# Design review of an antibody Fv against a DUF1659 protein

The only histidine in the target sequence, from a DUF1659 domain-containing protein of Bacillota, sits in a loop of the binding site. The site also takes in a leucine-rich helix and a lysine-bearing strand.

Target sequence: MAVTATPSDSRLQMKFQTGFDENGNPVVKTKTLNGVKSAAGNQDLYDIAQGLAGLQVHNLVTIRRIDEVELTESI

Starting Fv: VH: EVHLVESGGGLVQPGRSLRLSCAASGFSSSPSLYHWVRQAPGKGLEWVSDIYTNLDVTGYADSVKGRFTVSRDNAKNSLYLQMNSLRGEDTAIYYCAKTQLGNQNSYHLEKDVWGQGTTVTVSS VL: DIQMTQSPILLSASVGDRVTITCRASQSIGYALNWYQQRTNGSPRLLIYAASRLQSGVPSRFSGSGSGTDFTLTINSLQPDDEADYYCQQSDDLDIRTFGAGTRLEIK

Co-folded model of the target and the binder:
Amino acid sequence: MAVTATPSDSRLQMKFQTGFDENGNPVVKTKTLNGVKSAAGNQDLYDIAQGLAGLQVHNLVTIRRIDEVELTESI
Amino acid sequence: EVHLVESGGGLVQPGRSLRLSCAASGFSSSPSLYHWVRQAPGKGLEWVSDIYTNLDVTGYADSVKGRFTVSRDNAKNSLYLQMNSLRGEDTAIYYCAKTQLGNQNSYHLEKDVWGQGTTVTVSS
Amino acid sequence: DIQMTQSPILLSASVGDRVTITCRASQSIGYALNWYQQRTNGSPRLLIYAASRLQSGVPSRFSGSGSGTDFTLTINSLQPDDEADYYCQQSDDLDIRTFGAGTRLEIK
């Protein structure tokens, strides 16, 4: 029995620091770009995130790629 | 500088299809975000669709979802809007626009580029 | 989709006046608000991004303010060339970018 991994679309997750809470801990807002093709390059994702950061006021503190695969029995 | 030219507009009957083109010329840094925006006669701007060209990420307005498809041809430096099942309410000037994405230090970059628009009329 | 409610629909003012146009989002969009100008027979043009950041080449008499759900475009010392339609647009949703219905500014 063999298993096939079928990638789903990926997500680009960006976290922007919007301030601090009452204890001095950073507060972040997450913005996600959905529908990224699984074959998309990490450099392209990083560049898009940096470009989008230039269009808003908060510091971009985290850039994350989220991949998903479905595992099924091969025939 | 980046220059955008839309084409493919015309008069069509309801239920038919059209394909609009947006040709981009001039130097353009990657990454890129393109938009289709329409304006019905005497009305305001309506966002139709976005595409992040290097990612093939797309978004659509509810009014066109399932009927319109945005795509690109990198070899021709062109974007397309395939418009199927056209309705009277799709009658508008269709603009292609680009949001120029630099980096966090590109505050002097001219952020938007717009074409002149192409007119689509859907009428019996 | 995030809905944008813009007011007034029509604004009439004189050269030298200070005018304001407001925009309200159906949910908090932080600072993700753009302002566009469209002159008669022209293509739209970005004036303000990120609620208050002036686009390069836009006169400093234009300013934007607000955050969350309520935003304002202000034009100080109105000039004849400011006669146009003005639109707000939310950019908080990275996949869907909704415009307001527009404000027609007429110079009397």
């Amino acid at each position: 029995m063999a298993v096939t991994a079928t990638p789903s679309d990926s997500r680009l997750q960006m976290k922007f620091q919007t301030g601090f809470d009452e204890n001095g801990n950073p507060v972040v807002k997450t913005k996600t770009l959905n529908g990224v093709k699984s074959a998309a390059g990490n450099q392209d994702l990083y560049d898009i995130a940096q470009g989008l950061a230039g269009l808003q006021v908060h510091n971009l503190v985290t850039i994350r790629r989220i991949d998903e695969v479905e595992l099924t029995e091969s025939i | 500088e980046v220059h955008l030219v839309e084409s493919g507009g015309g008069l069509v009957q309801p239920g038919r299809s059209l394909r609009l083109s947006c040709a981009a010329s001039g130097f353009s840094s990657s990454p890129s975000l393109y938009h289709w925006v329409r304006q019905a006669p005497g009305k305001g701007l309506e966002w139709v669709s976005d595409i992040y060209t290097n990612l093939d990420v797309t978004g659509y307005a509810d009014s066109v979802k399932g009927r319109f498809t945005v795509s690109r041809d990198n070899a021709k430096n062109s974007l397309y809007l395939q418009m199927n099942s056209l309705r009277g309410e799709d009658t508008a000037i269709y603009y292609c626009a680009k949001t120029q994405l630099g980096n966090q230090n590109s505050y002097h970059l001219e952020k938007d580029v717009w074409g002149q628009g192409t007119t689509v009329t859907v009428s019996s | 989709d995030i809905q944008m409610t813009q007011s007034p629909i029509l604004l009439s003012a004189s050269v030298g006046d200070r005018v304001t146009i407001t925009c309200r989002a159906s949910q908090s969009i932080g600072y993700a608000l753009n302002w566009y100008q469209q002159r008669t027979n022209g293509s739209p043009r970005l004036l303000i991004y990120a609620a208050s950041r002036l686009q390069s080449g836009v006169p400093s008499r234009f300013s934007g303010s607000g955050s969350g759900t309520d935003f304002t475009l202000t034009i100080n010392s109105l000039q004849p060339d400011d006669e146009a339609d003005y639109y707000c647009q939310q950019s908080d949703d990275l996949d869907i970018r909704t415009f307001g219905a527009g404000t027609r500014l007429e110079i009397k």

Numbering runs sequentially along each chain. Binder residues are marked heavy or light, and all others belong to the target. All structures and outcomes here were computed, with no binding measurements behind them.

In the starting model, the heavy chain loops covered the target helix from Asp44 to Leu55 and reached Leu33 and Val36 on the strand. The light chain met that strand from Lys29 to Leu33, and the target from Leu55 to His58.

1. Heavy Val57Ala/light Ala32Asp had a positive predicted effect relative to the start and became the running best. In CDR-H2, the smaller alanine stayed against target Val36 but let go of Leu33. In CDR-L1, aspartate replaced a residue with no lasting contact and formed a salt bridge to target Lys31. Light Asp95 gained a hydrogen bond to Asn34, while light Asp92 lost its backbone bond to Lys31. The new charge pair plausibly helped, though neither edit was tested alone.

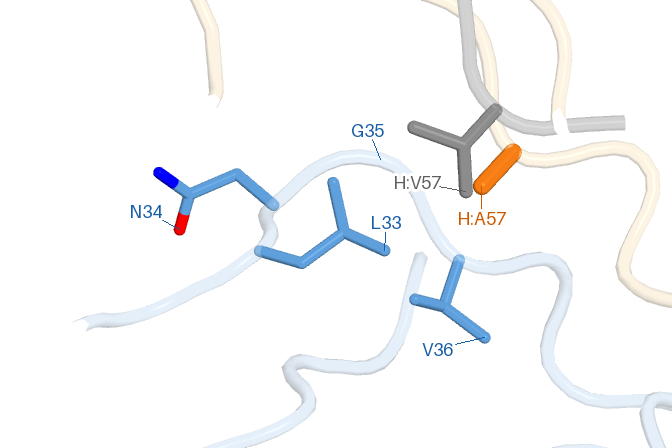
Heavy Val57Ala beside target Leu33 and Val36, with the old side chain gray, the new one orange and target residues blue. In every panel, a dashed line is a polar contact in that particular model; the text goes by what most predictions agree on, which may be fewer bonds.

2. For heavy Asp56Pro/Thr99Val, the predicted effect was negative, and the pair was dropped. Proline kept the aspartate's contact with target Lys37, added a backbone hydrogen bond there and reached Ala40. Valine lay against target Leu55, as threonine had. Losses elsewhere may have outweighed the gains: heavy Pro31 left Ile48, heavy Tyr52 left Leu52, and light Arg53 lost its bond to Gln56.

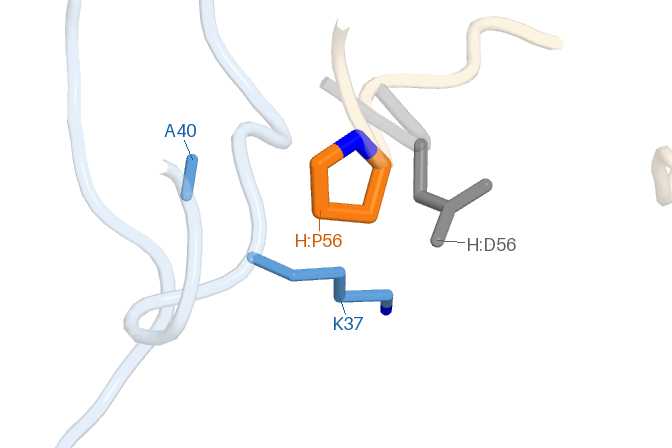
Heavy Asp56Pro with target Lys37 and Ala40.

3. Light Arg53Phe left the prediction essentially unchanged and was not kept. The ring preserved this CDR-L2 position's contact with target Val57 but could not donate arginine's hydrogen bond to the Gln56 backbone. Heavy Thr99 also came away from target Leu55. Neither lost contact appeared essential.

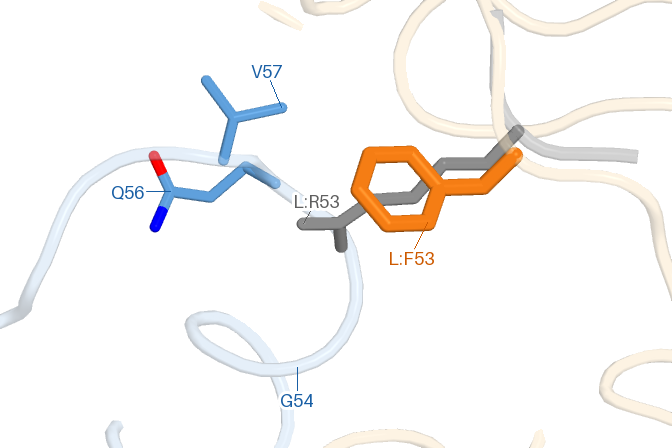
Light Arg53Phe near target Gly54, Gln56 and Val57.

4. With heavy Thr53Glu/Asn103Thr, the predicted effect was positive, and both edits joined the running best. Glutamate grazed target Ile48, where threonine had made no stable contact, and heavy position 103 gave up a faint touch on Gln50 and Gly51. Heavy Leu55 gained a backbone hydrogen bond with Lys37, heavy Lys111 settled against target Leu55, and heavy Gln104 left Ala53. The benefit may therefore have come indirectly, through loop positioning.

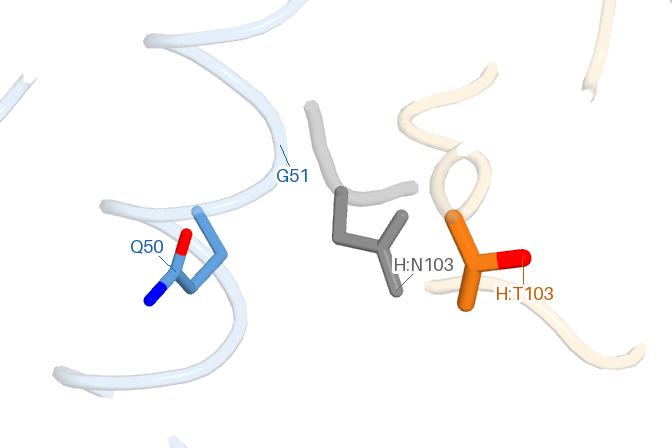
Heavy Asn103Thr with target Gln50 and Gly51.

5. Heavy Asp56Tyr/light Tyr49Asp was about neutral in the prediction, so the running best stood. The new tyrosine rested on target Lys37 as aspartate had, while the shortened light framework residue only brushed target Leu55. Light Ala50 left Gln56, and light Arg53 exchanged its Gln56 and Val57 contacts for a hydrogen bond to the Gly54 backbone. These changes were perhaps minor or offset each other.

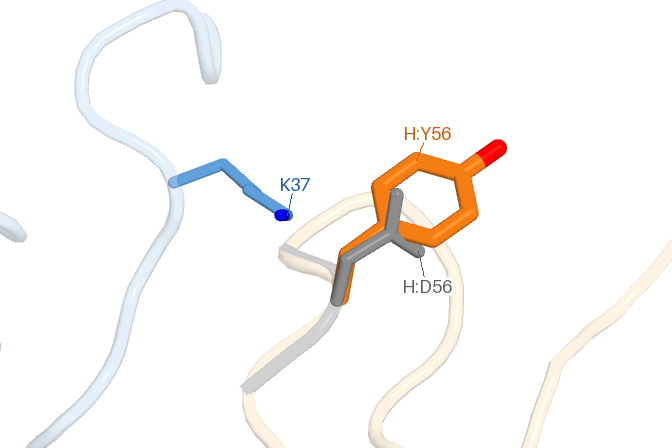
Heavy Asp56Tyr beside target Lys37.

6. Heavy Pro31Ala/light Ile29Tyr gave a negative predicted effect and was set aside. In CDR-H1, alanine retained target Ile48 but lost proline's contact with Asp47. Light Ile29 had skimmed target Lys29, whereas tyrosine found no lasting partner. Light Asp95 also lost a hydrogen bond to Asn34. New contacts elsewhere with Ile48, Gly54 and Thr32 apparently did not compensate, and either edit could have been responsible.

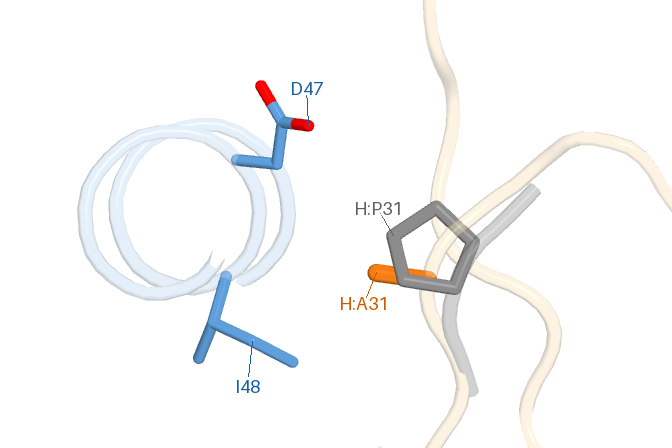
Heavy Pro31Ala with target Asp47 and Ile48.

7. The predicted effect of heavy Leu55Phe was strongly negative, and leucine stayed. That CDR-H2 leucine had nestled among target Val36, Asp44, Leu45 and Ile48, with its backbone hydrogen-bonded to that of Lys37. Phenylalanine reached Leu33 and Ala40 but lost Asp44 and the backbone bond. The ring was suitably hydrophobic, so its size or flat shape was the likelier problem.

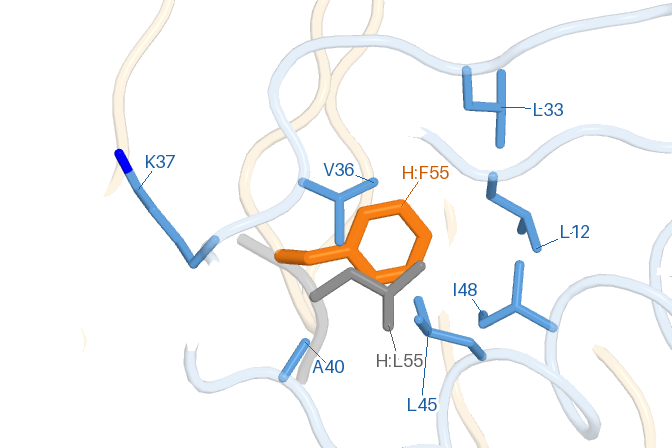
Heavy Leu55Phe among target Leu33, Val36, Lys37, Ala40, Leu45 and Ile48.

8. Light Asp95Gln produced a large positive predicted effect and was carried forward. Aspartate in this CDR-L3 position had hydrogen-bonded to target Asn34. Glutamine kept only the bond to that residue's backbone, but also lay against Leu33 and Asn34. Elsewhere, heavy Asp56 gained a salt bridge to Lys37. A longer, neutral side chain probably suited the strand because it could pack and hydrogen-bond without burying a charge.

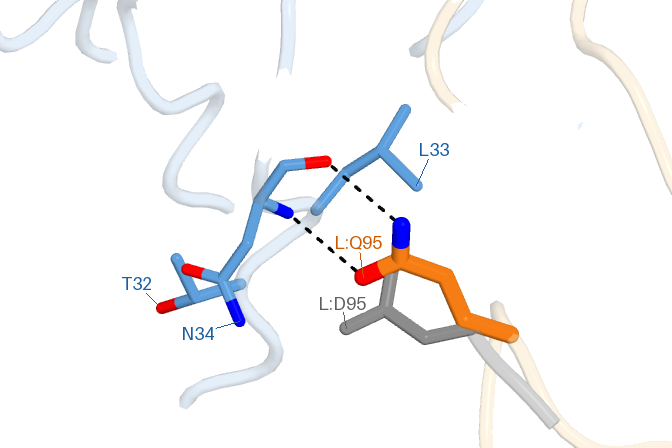
Light Asp95Gln along target Thr32, Leu33 and Asn34.

9. Light Gln95Leu was negative in its predicted effect, so glutamine remained. Leucine held on to target Leu33 but lost both the packing and the hydrogen bond at Asn34, although light Leu94 picked up Thr32. Aspartate had offered hydrogen bonding and leucine offered packing, which suggests that glutamine's advantage lay in providing both.

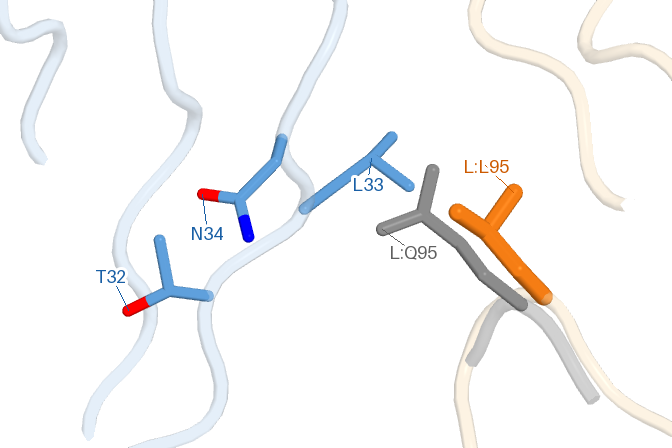
Light Gln95Leu along target Thr32, Leu33 and Asn34.

10. Heavy Glu53Ser/Ala57Thr had a negative predicted effect and was discarded. Serine lost glutamate's marginal contact with target Ile48. Heavy Ala57 by now touched both Leu33 and Val36, whereas threonine touched only Leu33. Between the edited positions, heavy Leu55 lost Val36 and its backbone bond to Lys37, and heavy Asp56 no longer rested on Lys37. One or both edits seem to have unseated CDR-H2.

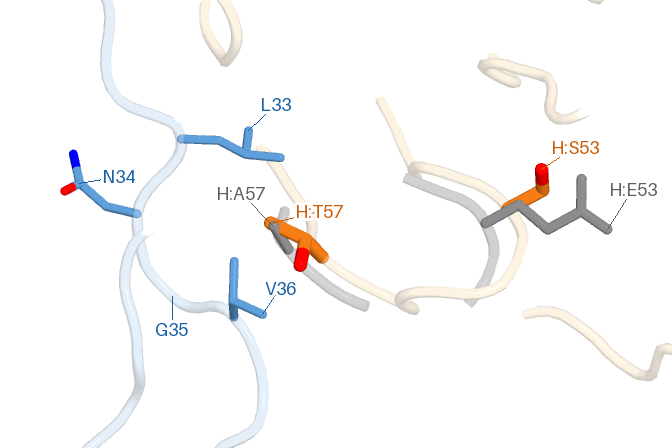
Heavy Glu53Ser/Ala57Thr with the target strand from Leu33 to Val36.

11. For light Tyr31Arg, the predicted effect was negative, and tyrosine was retained. Its ring had lain against target Val57 and His58, while arginine found no stable contact. Light Arg53 also lost its bond to Gln56. Light Asp32, Ala50 and Ser91 gained contacts with the same target loop, but these apparently could not replace the aromatic packing.

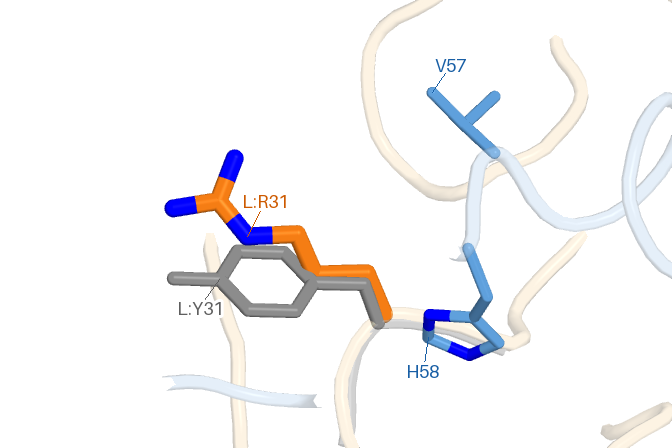
Light Tyr31Arg beside target Val57 and His58.

12. Heavy Ala57Val/Lys111Asn brought a negative predicted effect, leaving the running best in place. The restored valine touched target Leu33 and Val36 as alanine did, but heavy Leu55 lost Val36 and light Gln95 lost its packing against Asn34. In CDR-H3, asparagine scarcely reached target Leu55, which the longer lysine had covered. Crowding at the strand and lost reach at the helix were both possible causes.

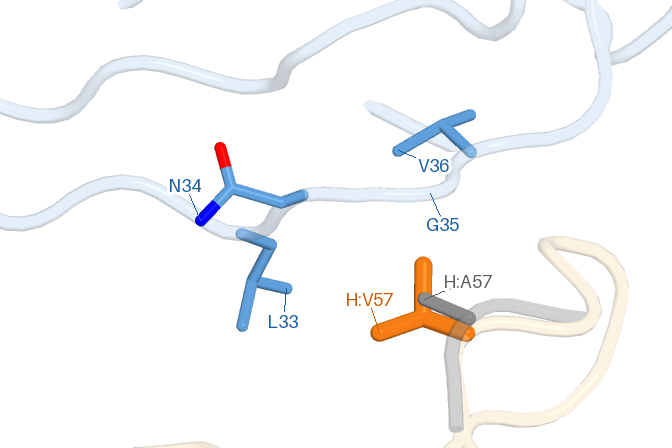
Heavy Ala57Val with the target strand from Leu33 to Val36.

13. Heavy Leu55Glu/Thr103Ser had a strongly negative predicted effect and was rejected. Glutamate formed a salt bridge to target Lys37 but gave up all of leucine's packing and its backbone bond. Heavy Asp56 lost its own salt bridge and approached the like-charged Asp44, which heavy Asn54 no longer touched. Serine added only glancing contacts with Gln50 and Gly54. Placing a charge at a largely hydrophobic pocket was the likelier cause, though this variant did not isolate it.

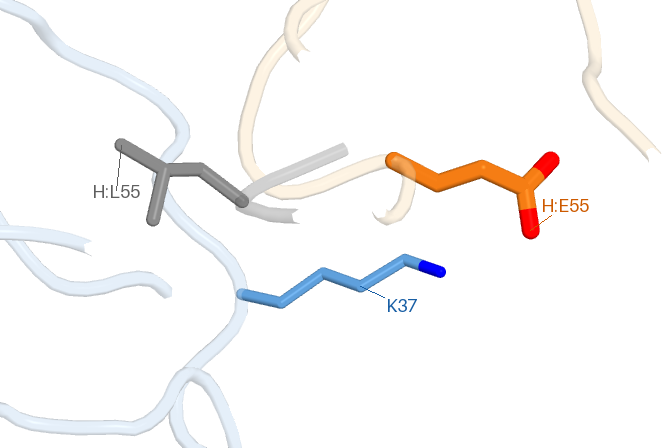
Heavy Leu55Glu near target Lys37, with the old binder laid onto the new pose.

14. The predicted effect of heavy Tyr52Ile/Asn54Arg was negative, and neither edit was kept. Isoleucine maintained contact with target Leu33 and Ile48 but lacked tyrosine's reach to Leu52. Arginine kept asparagine's contact with Asp44 and added a salt bridge. Heavy Leu101 gained Ile48, but heavy Pro31 left Asp47 and light Leu94 left Leu33. The lost packing may have cost more than the charge pair returned.

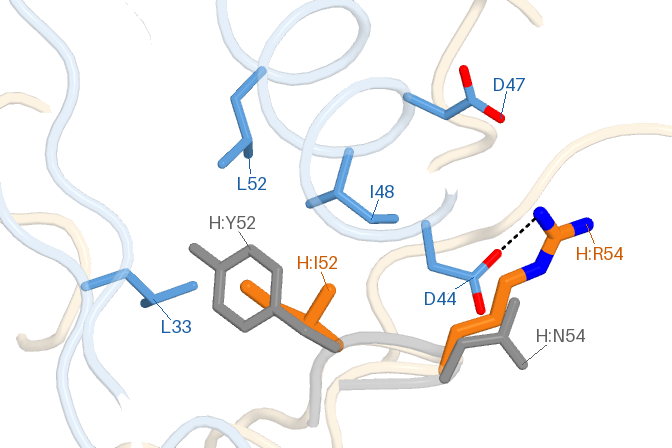
Heavy Tyr52Ile/Asn54Arg with target Leu33, Asp44, Asp47, Ile48 and Leu52.

15. Heavy Thr99Leu/light Gly30Asp made no appreciable predicted difference and was not adopted. Leucine turned threonine's faint contact with target Leu55 into fuller packing. Where glycine had no regular partner, aspartate formed a salt bridge to Lys29 and a hydrogen bond to His58. Light Asp32 also paired with Lys29, while light Tyr31 lost His58. The contacts did not readily explain why these gains brought no benefit.

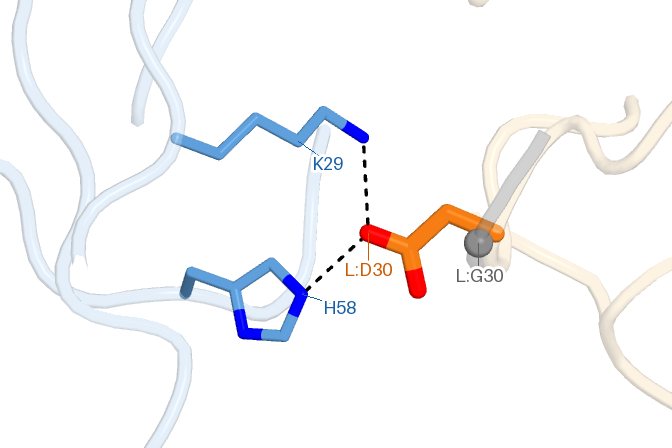
Light Gly30Asp with target Lys29 and His58.

16. With heavy Leu55Trp, the predicted effect was strongly negative, and leucine again stayed. Tryptophan kept all of leucine's partners, including the backbone bond to target Lys37, and added Ala40. Heavy Asn54 lost Asp44, while heavy Leu101 gained Ile48. Such small changes hardly accounted for the result, but taken with phenylalanine, it suggested a pocket too tight for aromatic rings.

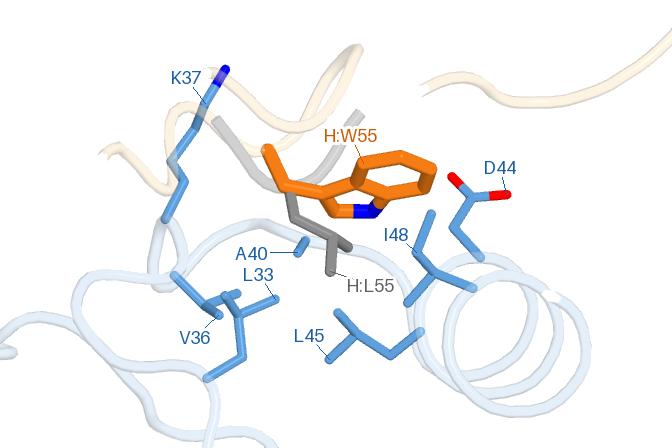
Heavy Leu55Trp among target Val36, Lys37, Ala40, Asp44, Leu45 and Ile48.

The overall best was variant 8, which carried heavy Thr53Glu/Val57Ala/Asn103Thr and light Ala32Asp/Asp95Gln. Relative to the start, the combined predicted effect was strongly positive, and the interface was modelled with confidence.

Final Fv: VH: EVHLVESGGGLVQPGRSLRLSCAASGFSSSPSLYHWVRQAPGKGLEWVSDIYENLDATGYADSVKGRFTVSRDNAKNSLYLQMNSLRGEDTAIYYCAKTQLGTQNSYHLEKDVWGQGTTVTVSS VL: DIQMTQSPILLSASVGDRVTITCRASQSIGYDLNWYQQRTNGSPRLLIYAASRLQSGVPSRFSGSGSGTDFTLTINSLQPDDEADYYCQQSDDLQIRTFGAGTRLEIK

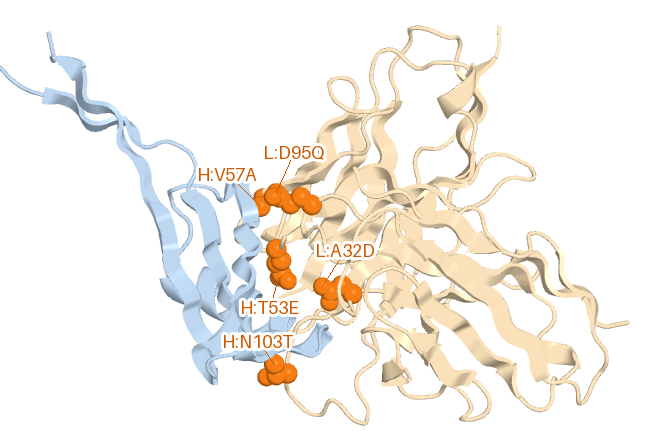
The whole final complex, with the target pale blue, the binder pale orange and side chains that differ from the start as orange spheres.

The predictions most clearly favored leucine at heavy 55, seated among target Val36, Asp44, Leu45 and Ile48. Single edits also supported glutamine at light 95, for packing and hydrogen bonding at Leu33 and Asn34, and tyrosine at light 31, against Val57 and His58. Light 53 tolerated either arginine or phenylalanine.

Paired edits gave less certain support to a small residue at heavy 57, an acid at light 32 facing target Lys31, and heavy Glu53 with heavy Thr103. They likewise favored keeping heavy Pro31, Tyr52 and Lys111 against the helix.

The predictions disfavored aromatic bulk, and probably charge, at heavy 55, as well as a purely hydrophobic side chain at light 95 and arginine at light 31. Extra salt bridges did not reliably improve predicted binding, so the modelled preference was for close packing, with polar contacts added where they left it intact.